# A helical minibinder against a bacterial peroxiredoxin

The starting design was a 67-residue minibinder that laid four helices against a bacterial peroxiredoxin, an enzyme that reduces peroxides.

Target sequence: MAPDFVLPSVSGEKIYLSQFHGKKNVVISFVPAAWTPVCSEQWPGYNIVRDVFSETDAVLLGISVDNIPTLHAWTNEMGKVWFHVLSDFWPHGAVAKTYGVLRSNGTAERALFIIDKEGVIRFIQVSDVNKKPDPSVCATQLRKLEKK

Starting binder sequence: SKLEEFMKVDREAYIKIYGEEKGEEMFREEAKPYEEAYKDAEDKEEYEKEFMENLGIDLETYKKMFQ

Predicted structure:
């Protein structure tokens, strides 16, 4: 079962994981830090697979340990994204730690969690922090949930 | 202190992004936990050092993002 949390969003709202229970599949994308080259390529790449999320009743939560103003400036620079951008800044990396993906240097792993509508983690991918993961992996796994 | 200097810049950033009322509210929600932890810290200089490292951006760069 995926641990619940509440984090502030760049939109100015708080997002609870539990608000999606029984309603949406949830994809969580942890990234190490805003304003780094790999992260700046990864999150816009999810624009390519946006339609798969609506097709599979899924939402995407992007999480890093940066605070809200940093994330707001960063996402504006990259051309804005269509998904929730959440700050795990204080207590520093607490959600990443709960999910087992907080690195010793205080940044998150590059990790993807796919959580079904019942709150069960169905897929986990931890990637090399220096390599952009393929966004189609997320699309493939979401489609598998719908076929089962 | 460095924390106080950061908090001034951070508060103004929130206000610029979200307006005075919403921005102040969001700033206070972010800041309350780390300000309270700072008050309780045995070694405040070490706390500030770790805080600034966890911020991930030096303060001068942070200031420029919102000028």
């Amino acid at each position: 079962m995926a641990p619940d949390f509440v984090l502030p969003s760049v939109s100015g709202e708080k997002i609870y994981l539990s608000q999606f229970h029984g309603k949406k599949n949830v994809v969580i994308s942890f990234v190490p830090a805003a304003w780094t080259p790999v992260c700046s390529e990864q999150w816009p790449g999810y624009n390519i697979v946006r339609d798969v999320f609506s097709e599979t009743d899924a939402v995407l939560l992007g999480i890093s340990v940066d605070n809200i103003p940093t994330l707001h400036a960063w996402t504006n620079e990259m051309g804005k994204v269509w998904f929730h951008v959440l700050s795990d800044f204080w207590p520093h990396g607490a959600v990443a730690k709960t999910y087992g993906v907080l690195r010793s240097n205080g940044t998150a792993e590059r990790a993807l969690f796919i959580i079904d509508k019942e709150g069960v983690i169905r897929f986990i991918q931890v990637s090399d922090v220096n390599k952009k993961p393929d966004p189609s992996v997320c699309a493939t796994q979401l489609r598998k949930l719908e076929k089962k | 202190s460095k924390l106080e200097e950061f908090m001034k810049v951070d508060r103004e950033a929130y206000i610029k992004i979200y307006g005075e009322e919403k921005g102040e509210e969001m700033f206070r929600e972010e800041a309350k936990p780390y300000e309270e932890a700072y008050k309780d810290a045995e070694d405040k200089e070490e706390y500030e050092k770790e805080f600034m490292e966890n911020l991930g951006i030096d303060l001068e760069t942070y200031k420029k993002m919102f000028q």

All structures and binding outcomes here were computed, and none was checked by experiment.

Helix 1 rested on the target's Ile68, Pro69 and His72, with binder Asp10 hydrogen-bonded to target Asn67 and binder Tyr18 to the backbone of target Val10. Helix 2 ran past target Gly12, formed a salt bridge from binder Glu29 to target Lys14, and joined helix 3 around the target loop carrying Phe89, Trp90 and His92. Helix 4 met the target's Trp35, Asn67, Pro69 and Thr70.

Every mutation was in the binder, and each mutant was built on and compared with the incumbent, the best design up to that point.

## 1. Leu3Phe/Pro33Leu

Leu3Phe/Pro33Leu was predicted to bind more tightly and became the incumbent. Position 3 had no lasting target contact with either side chain. In helix 2, Leu33 lay against target Trp90 as proline had, and binder Ala37 now joined it, although several contacts elsewhere lapsed. Leucine suits both a helix and an aromatic neighbour, which makes it the likelier contributor, but it was not tested alone.

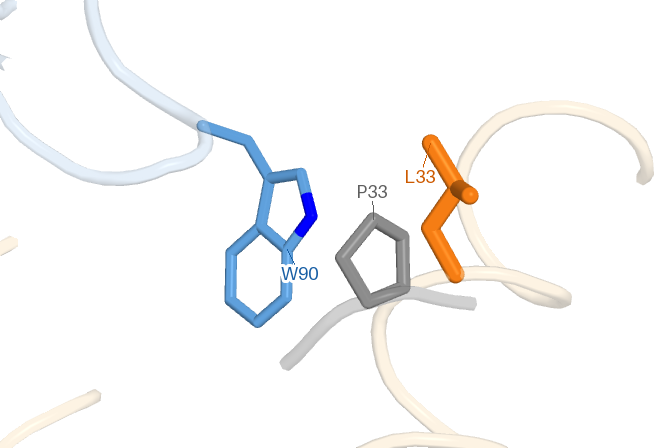
Pro33Leu beside target Trp90, with the old side chain in gray, the new one in orange and target residues in blue. Dashes in these pictures mark polar contacts in a single prediction; the text goes by what most predictions agree on, which may be fewer bonds.

## 2. Ala37Glu/Ile57Ser

With Ala37Glu/Ile57Ser, predicted binding tightened, and both mutations were carried forward. Glu37 only grazed target Trp90, and the loop residue Ser57 gave up isoleucine's faint contact with target Thr70. Binder Asp10 regained its hydrogen bond to target Asn67. Polar side chains may suit these peripheral positions, though the contacts do not clearly explain the gain.

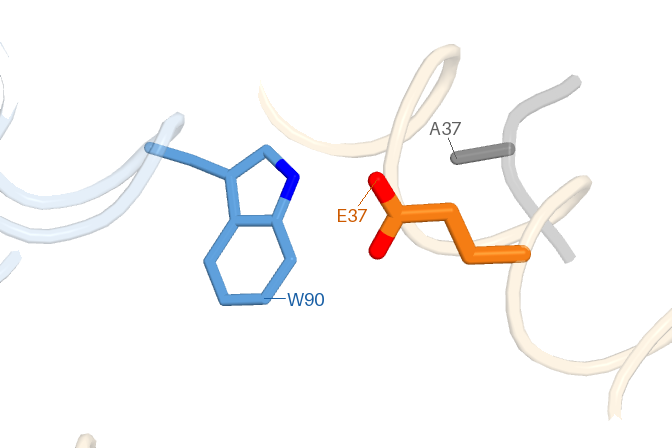
Ala37Glu next to target Trp90.

## 3. Asp10Ile/Tyr14Phe

Asp10Ile/Tyr14Phe was predicted to bind far more weakly. In helix 1, Ile10 traded the hydrogen bond to target Asn67 for nonpolar contact with target Pro69, while Phe14 kept tyrosine's place against target Ile68 and Pro69. Both mutations removed polar groups, which this part of the interface may need.

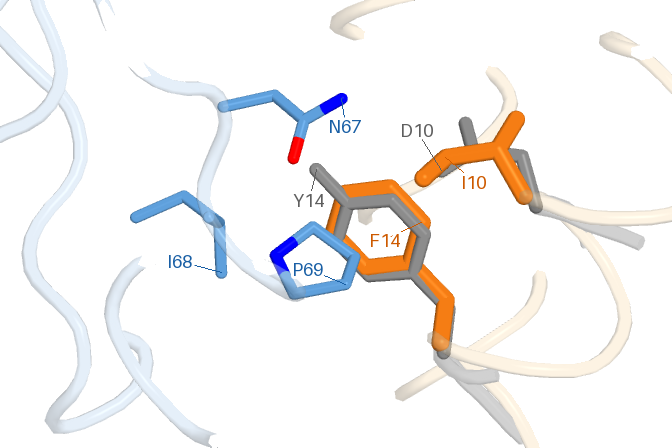
Asp10Ile and Tyr14Phe with target Asn67, Ile68 and Pro69.

## 4. Asn54Asp/Leu55Glu

For Asn54Asp/Leu55Glu, the model predicted much weaker binding. Asp54 drew back from target His92. Glu55 still reached target Phe89 and added a hydrogen bond to that histidine, but binder Phe51 lost the phenylalanine. Placing adjacent carboxylates on helix 3 beside an aromatic patch probably cost more than the new bond returned.

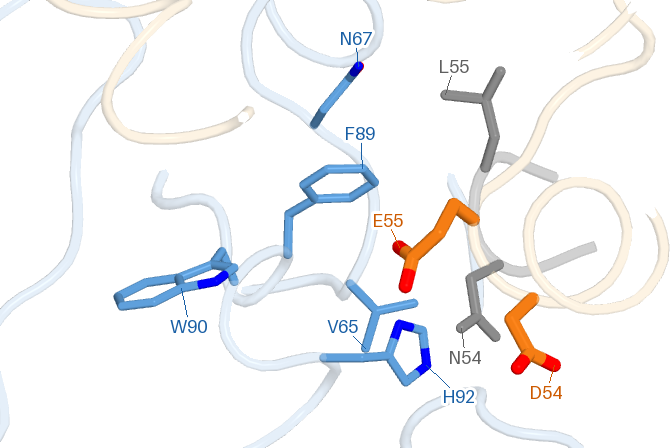
Asn54Asp and Leu55Glu near target Phe89, Trp90 and His92.

## 5. Tyr18Phe/Glu29Arg

Tyr18Phe/Glu29Arg gave a mutant expected to bind far more weakly. Phe18 stayed against target Val10 and Ile68 but could not hydrogen-bond to the backbone. Arg29 replaced the salt bridge to target Lys14 with a close approach of like charges, a plausible source of repulsion. Binder Met65 also lost its target contacts.

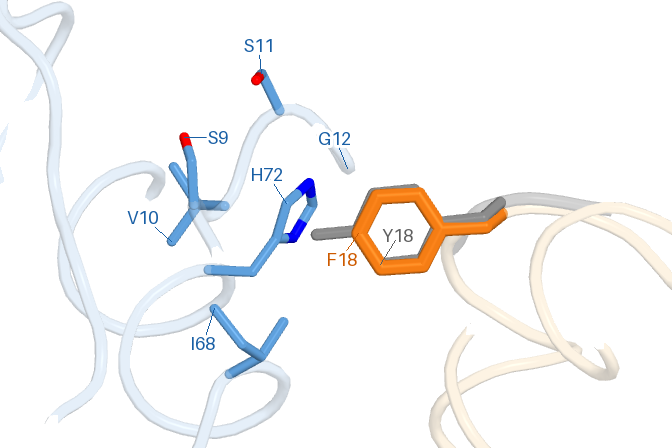
Tyr18Phe among target Val10, Gly12 and Ile68.

## 6. Tyr14Met/Tyr47Leu

Predicted binding for Tyr14Met/Tyr47Leu was much weaker. Met14 still covered target Ile68 and Pro69, and Leu47 in helix 3 met target Trp90 more fully than tyrosine had. However, binder Asp10 lost target Asn67 and binder Tyr34 lost target Phe89. The original rings may have braced their neighbours in a way that aliphatic chains could not.

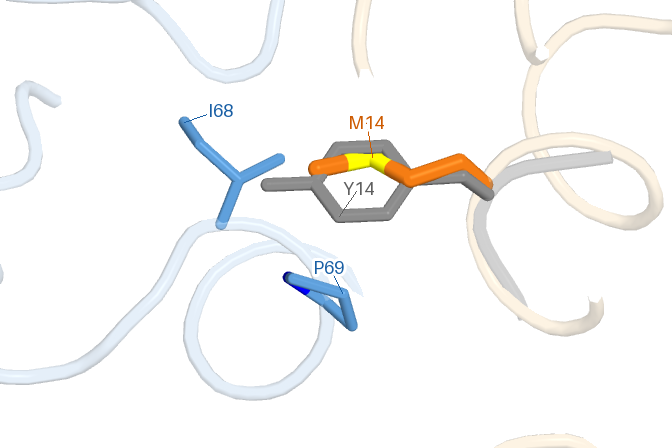
Tyr14Met against target Ile68 and Pro69.

## 7. Ala13Val/Tyr34Asp

The Ala13Val/Tyr34Asp mutant was modelled as binding far more weakly. Val13 kept alanine's contact with target Pro69. Tyr34 had spanned target Phe89 and Trp90, whereas Asp34 merely brushed the tryptophan. A short, charged side chain makes a poor cover for aromatic rings and was the likelier cause.

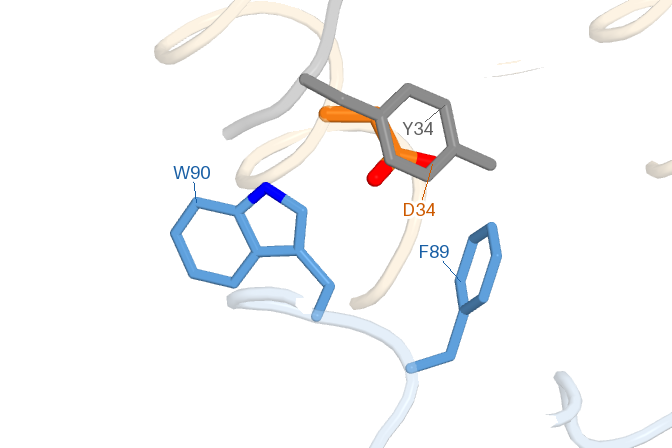
Tyr34Asp facing target Phe89 and Trp90.

## 8. Glu29Val/Leu55Ala

Glu29Val/Leu55Ala was expected to bind much more weakly. Val29 could form no salt bridge and hardly reached target Lys14, and Ala55 offered target Phe89 less surface than leucine had. Either could have mattered, though both mutants lacking Glu29 had now fared badly.

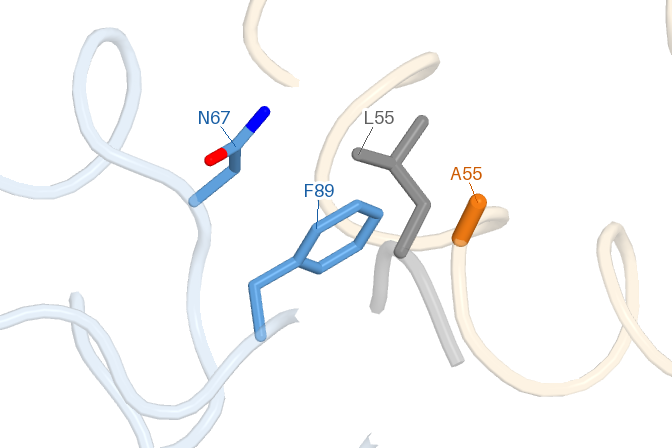
Leu55Ala near target Asn67 and Phe89.

## 9. Tyr18Asn/Phe51Leu

With Tyr18Asn/Phe51Leu, the prediction was for far weaker binding. The complex could not be placed reliably, so the new contacts were unknown. Tyr18 had lain against target Val10 and Ile68, and Phe51 against target Phe89 and Trp90. Removing large rings from separate parts of the interface may have left too little to anchor the binder.

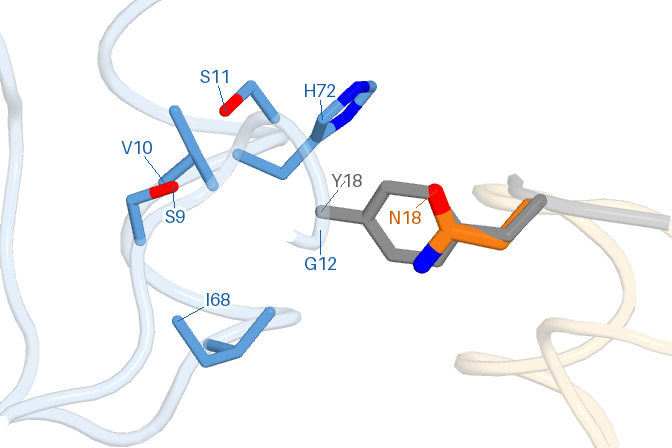
Tyr18Asn with target Val10, Gly12 and Ile68.

## 10. Glu30Asp/Tyr34Leu

Glu30Asp/Tyr34Leu was predicted to bind much more weakly. The shorter Asp30 fell out of contact with target Phe89, and Leu34 reached target Trp90 alone. Helix 2 thus lost its hold on the phenylalanine, suggesting that position 34 needed reach as well as hydrophobicity.

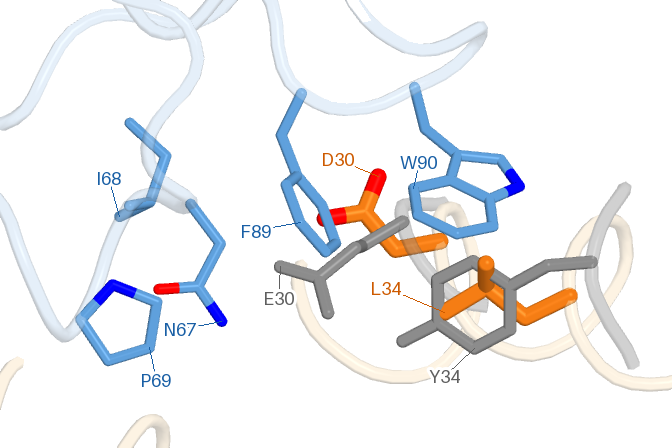
Glu30Asp and Tyr34Leu near target Phe89 and Trp90.

## 11. Ala13Ile/Glu30Tyr

For Ala13Ile/Glu30Tyr, computed binding was far weaker. Ile13 remained on target Pro69, while Tyr30 left target Phe89 for target Pro8. Elsewhere, binder Asp10, Phe51 and Met65 lost target Asn67, Trp90 and Trp35, respectively. Such scattered losses suggested that the added bulk had shifted the binder's seating.

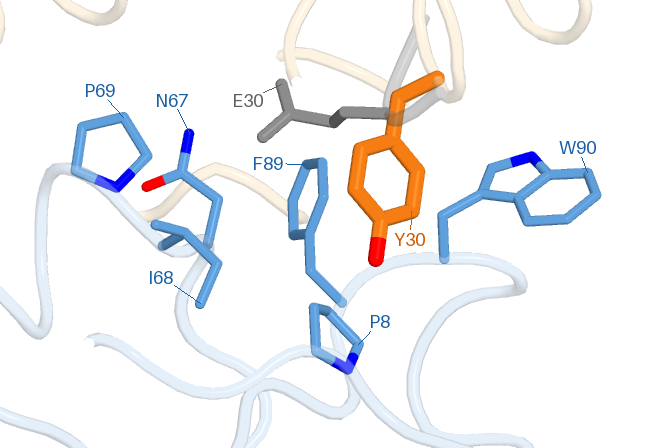
Glu30Tyr with target Pro8, Phe89 and Trp90.

## 12. Tyr18Trp/Tyr34Phe

Tyr18Trp/Tyr34Phe was modelled as binding more weakly. Trp18 kept target Val10 and Ile68 and extended to target His72, but made no backbone hydrogen bond. Phe34 held target Trp90 and lost target Phe89, as aspartate and leucine had. Even a closely related ring apparently could not stand in fully for Tyr34.

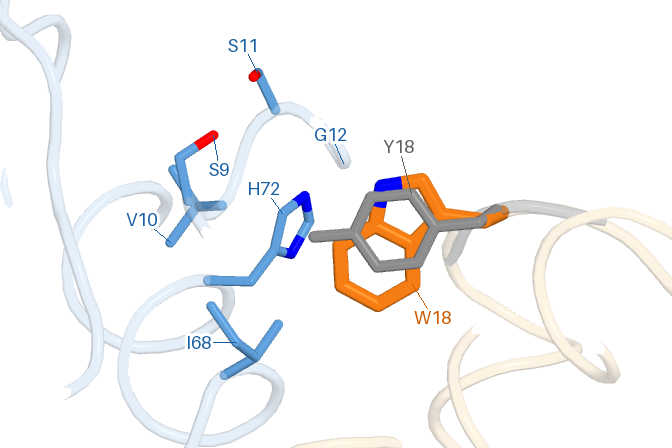
Tyr18Trp among target Val10, Ile68 and His72.

## 13. Tyr62Phe/Met65Phe

The helix 4 mutant Tyr62Phe/Met65Phe was predicted to bind more weakly. Lacking a hydroxyl, Phe62 gave up the hydrogen bond to target Asn67 and settled against target Pro69. Phe65 matched methionine's contacts with target Trp35, Thr70 and Ala73. The lost bond was the clearest change, although the stiffer ring at position 65 may also have fitted less well.

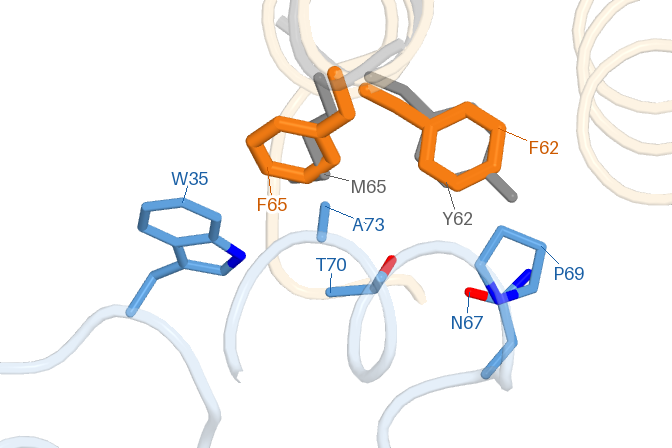
Tyr62Phe and Met65Phe with target Trp35, Asn67, Pro69, Thr70 and Ala73.

## 14. Tyr14Phe/Ile17Ser

With Tyr14Phe/Ile17Ser, expected binding weakened. Phe14 again kept target Ile68 and Pro69, but the small, polar Ser17 retained only target His72 and let go of the proline. Reduced nonpolar cover was a plausible cause, though Tyr14Phe had now appeared in two mutants predicted to be weaker.

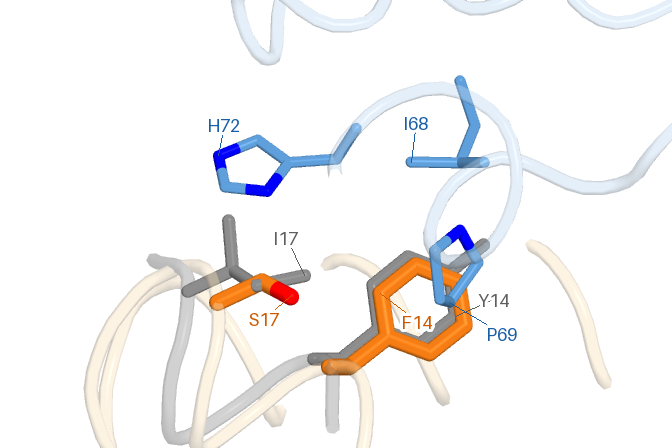
Tyr14Phe and Ile17Ser over target Ile68, Pro69 and His72.

## 15. Glu30Lys/Met65Phe

Glu30Lys/Met65Phe was computed to bind far more weakly. Lys30 left target Phe89 and hydrogen-bonded to the backbone of target Trp90, while Phe65 again preserved methionine's contacts. The drop exceeded that of the other Met65Phe mutant, casting suspicion on the lysine, but the contacts did not account for its size.

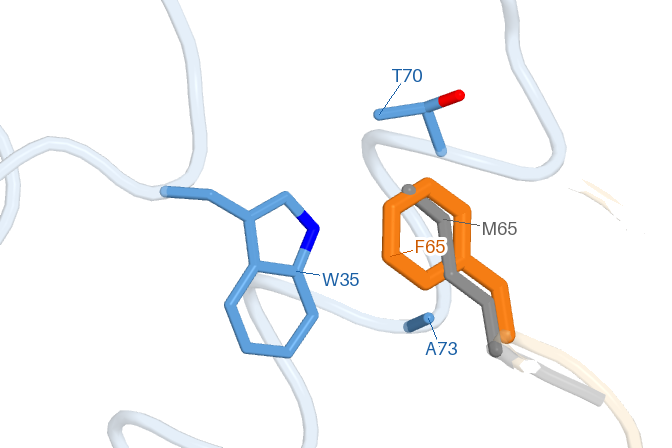
Met65Phe beside target Trp35, Thr70 and Ala73.

## 16. Glu37Lys/Asn54Asp

The prediction for Glu37Lys/Asn54Asp was weaker binding. Lys37 leaned on target Trp90, and Asp54 touched target Phe89 as well as His92. Meanwhile, binder Phe51 lost the tryptophan and binder Asp10 lost target Asn67. Both mutants with Asp54 had loosened Phe51, hinting that a charge there unsettled the aromatic cluster.

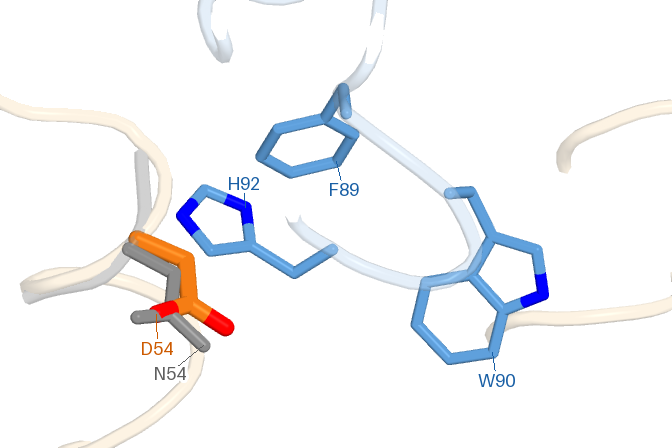
Asn54Asp with target Phe89, Trp90 and His92.

## 17. Asp10Asn/Tyr18Phe

Asp10Asn/Tyr18Phe was predicted to bind about as tightly as the incumbent, which stayed in place. Asn10 only skimmed target Asn67 and Pro69. Phe18 lost its backbone hydrogen bond but lay against target Val10, Gly12 and Ile68. Neither residue's hydrogen bond therefore seemed essential, which pointed to Glu29Arg as the main liability in mutant 5.

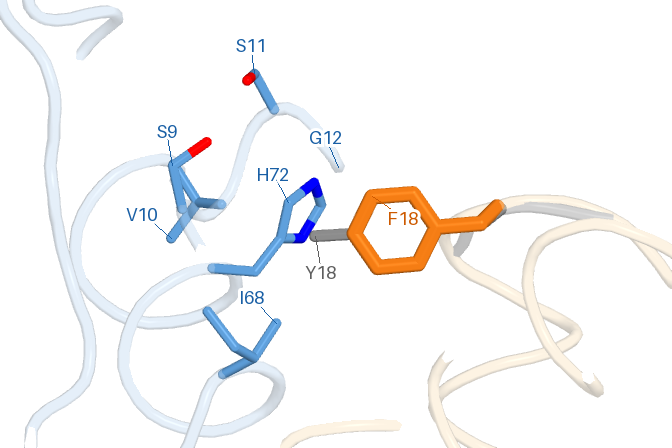
Tyr18Phe beside target Val10, Gly12 and Ile68.

## 18. Val9Ile/Glu30Asn

Val9Ile/Glu30Asn was expected to bind more tightly and took over as the incumbent. Position 9 stayed clear of the target. Asn30 moved from target Phe89 to Pro8, binder Leu33 gained target Pro91, and binder Met65 lost target Trp35. Tyr30 had also reached Pro8, so that contact alone was no explanation. A compact, neutral amide may have fitted better, or Ile9 may have helped within the binder.

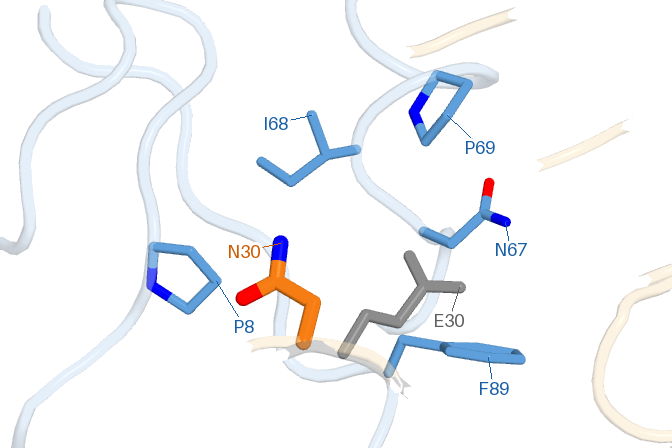
Glu30Asn near target Pro8 and Phe89.

## 19. Ile17Phe/Tyr62Glu

For Ile17Phe/Tyr62Glu, modelled binding was much weaker. Phe17 added target Ala73 to isoleucine's contacts, and Glu62 kept a hydrogen bond to target Asn67. However, binder Met65 lost target Thr70, binder Phe66 lost target Pro69, and binder Asp58 came close to the like-charged target Asp66. Extra bulk or extra charge may have displaced helix 4.

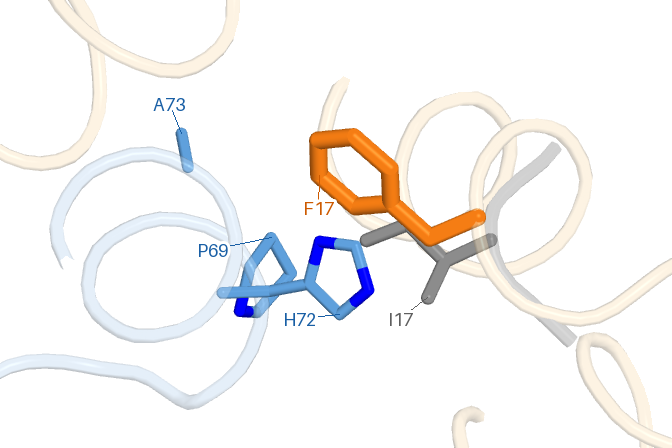
Ile17Phe against target Pro69, His72 and Ala73.

## The resulting design

The best design was mutant 18, carrying Leu3Phe/Val9Ile/Glu30Asn/Pro33Leu/Ala37Glu/Ile57Ser. It was predicted to bind far more tightly than the starting design, with a confidently modelled interface in which binder Glu37 hydrogen-bonded to target Trp90.

Final binder sequence: SKFEEFMKIDREAYIKIYGEEKGEEMFRENAKLYEEEYKDAEDKEEYEKEFMENLGSDLETYKKMFQ

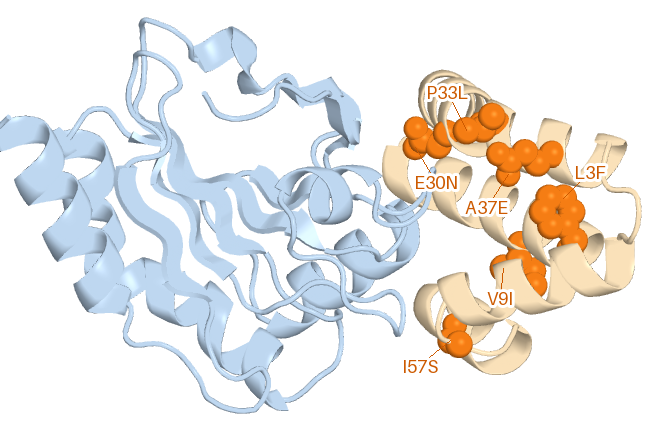
The whole final complex, with the target in pale blue, the binder in pale orange and side chains that differ from the start as orange spheres.

## What this target wants from a binder

Because mutations came in pairs, these preferences were inferred. The predictions favored broad nonpolar cover of target Phe89 and Trp90, supplied by binder Tyr34 and Phe51, with Leu33 alongside the tryptophan. Around target Ile68 and Pro69, they favored a small residue at binder position 13, tyrosine at 14 and isoleucine at 17. Position 18 suited a tyrosine or phenylalanine ring against target Val10.

Among polar contacts, the predictions favored an acid at binder position 29 opposite target Lys14, a tyrosine at 62 bonded to target Asn67, and a neutral amide at 30. They disfavored acids at binder positions 34, 54 and 55, a positive charge facing target Lys14, and extra bulk at 13, 17, 30 or 65. A new contact was often accompanied by the loss of existing ones, and on its own was a poor guide to predicted binding.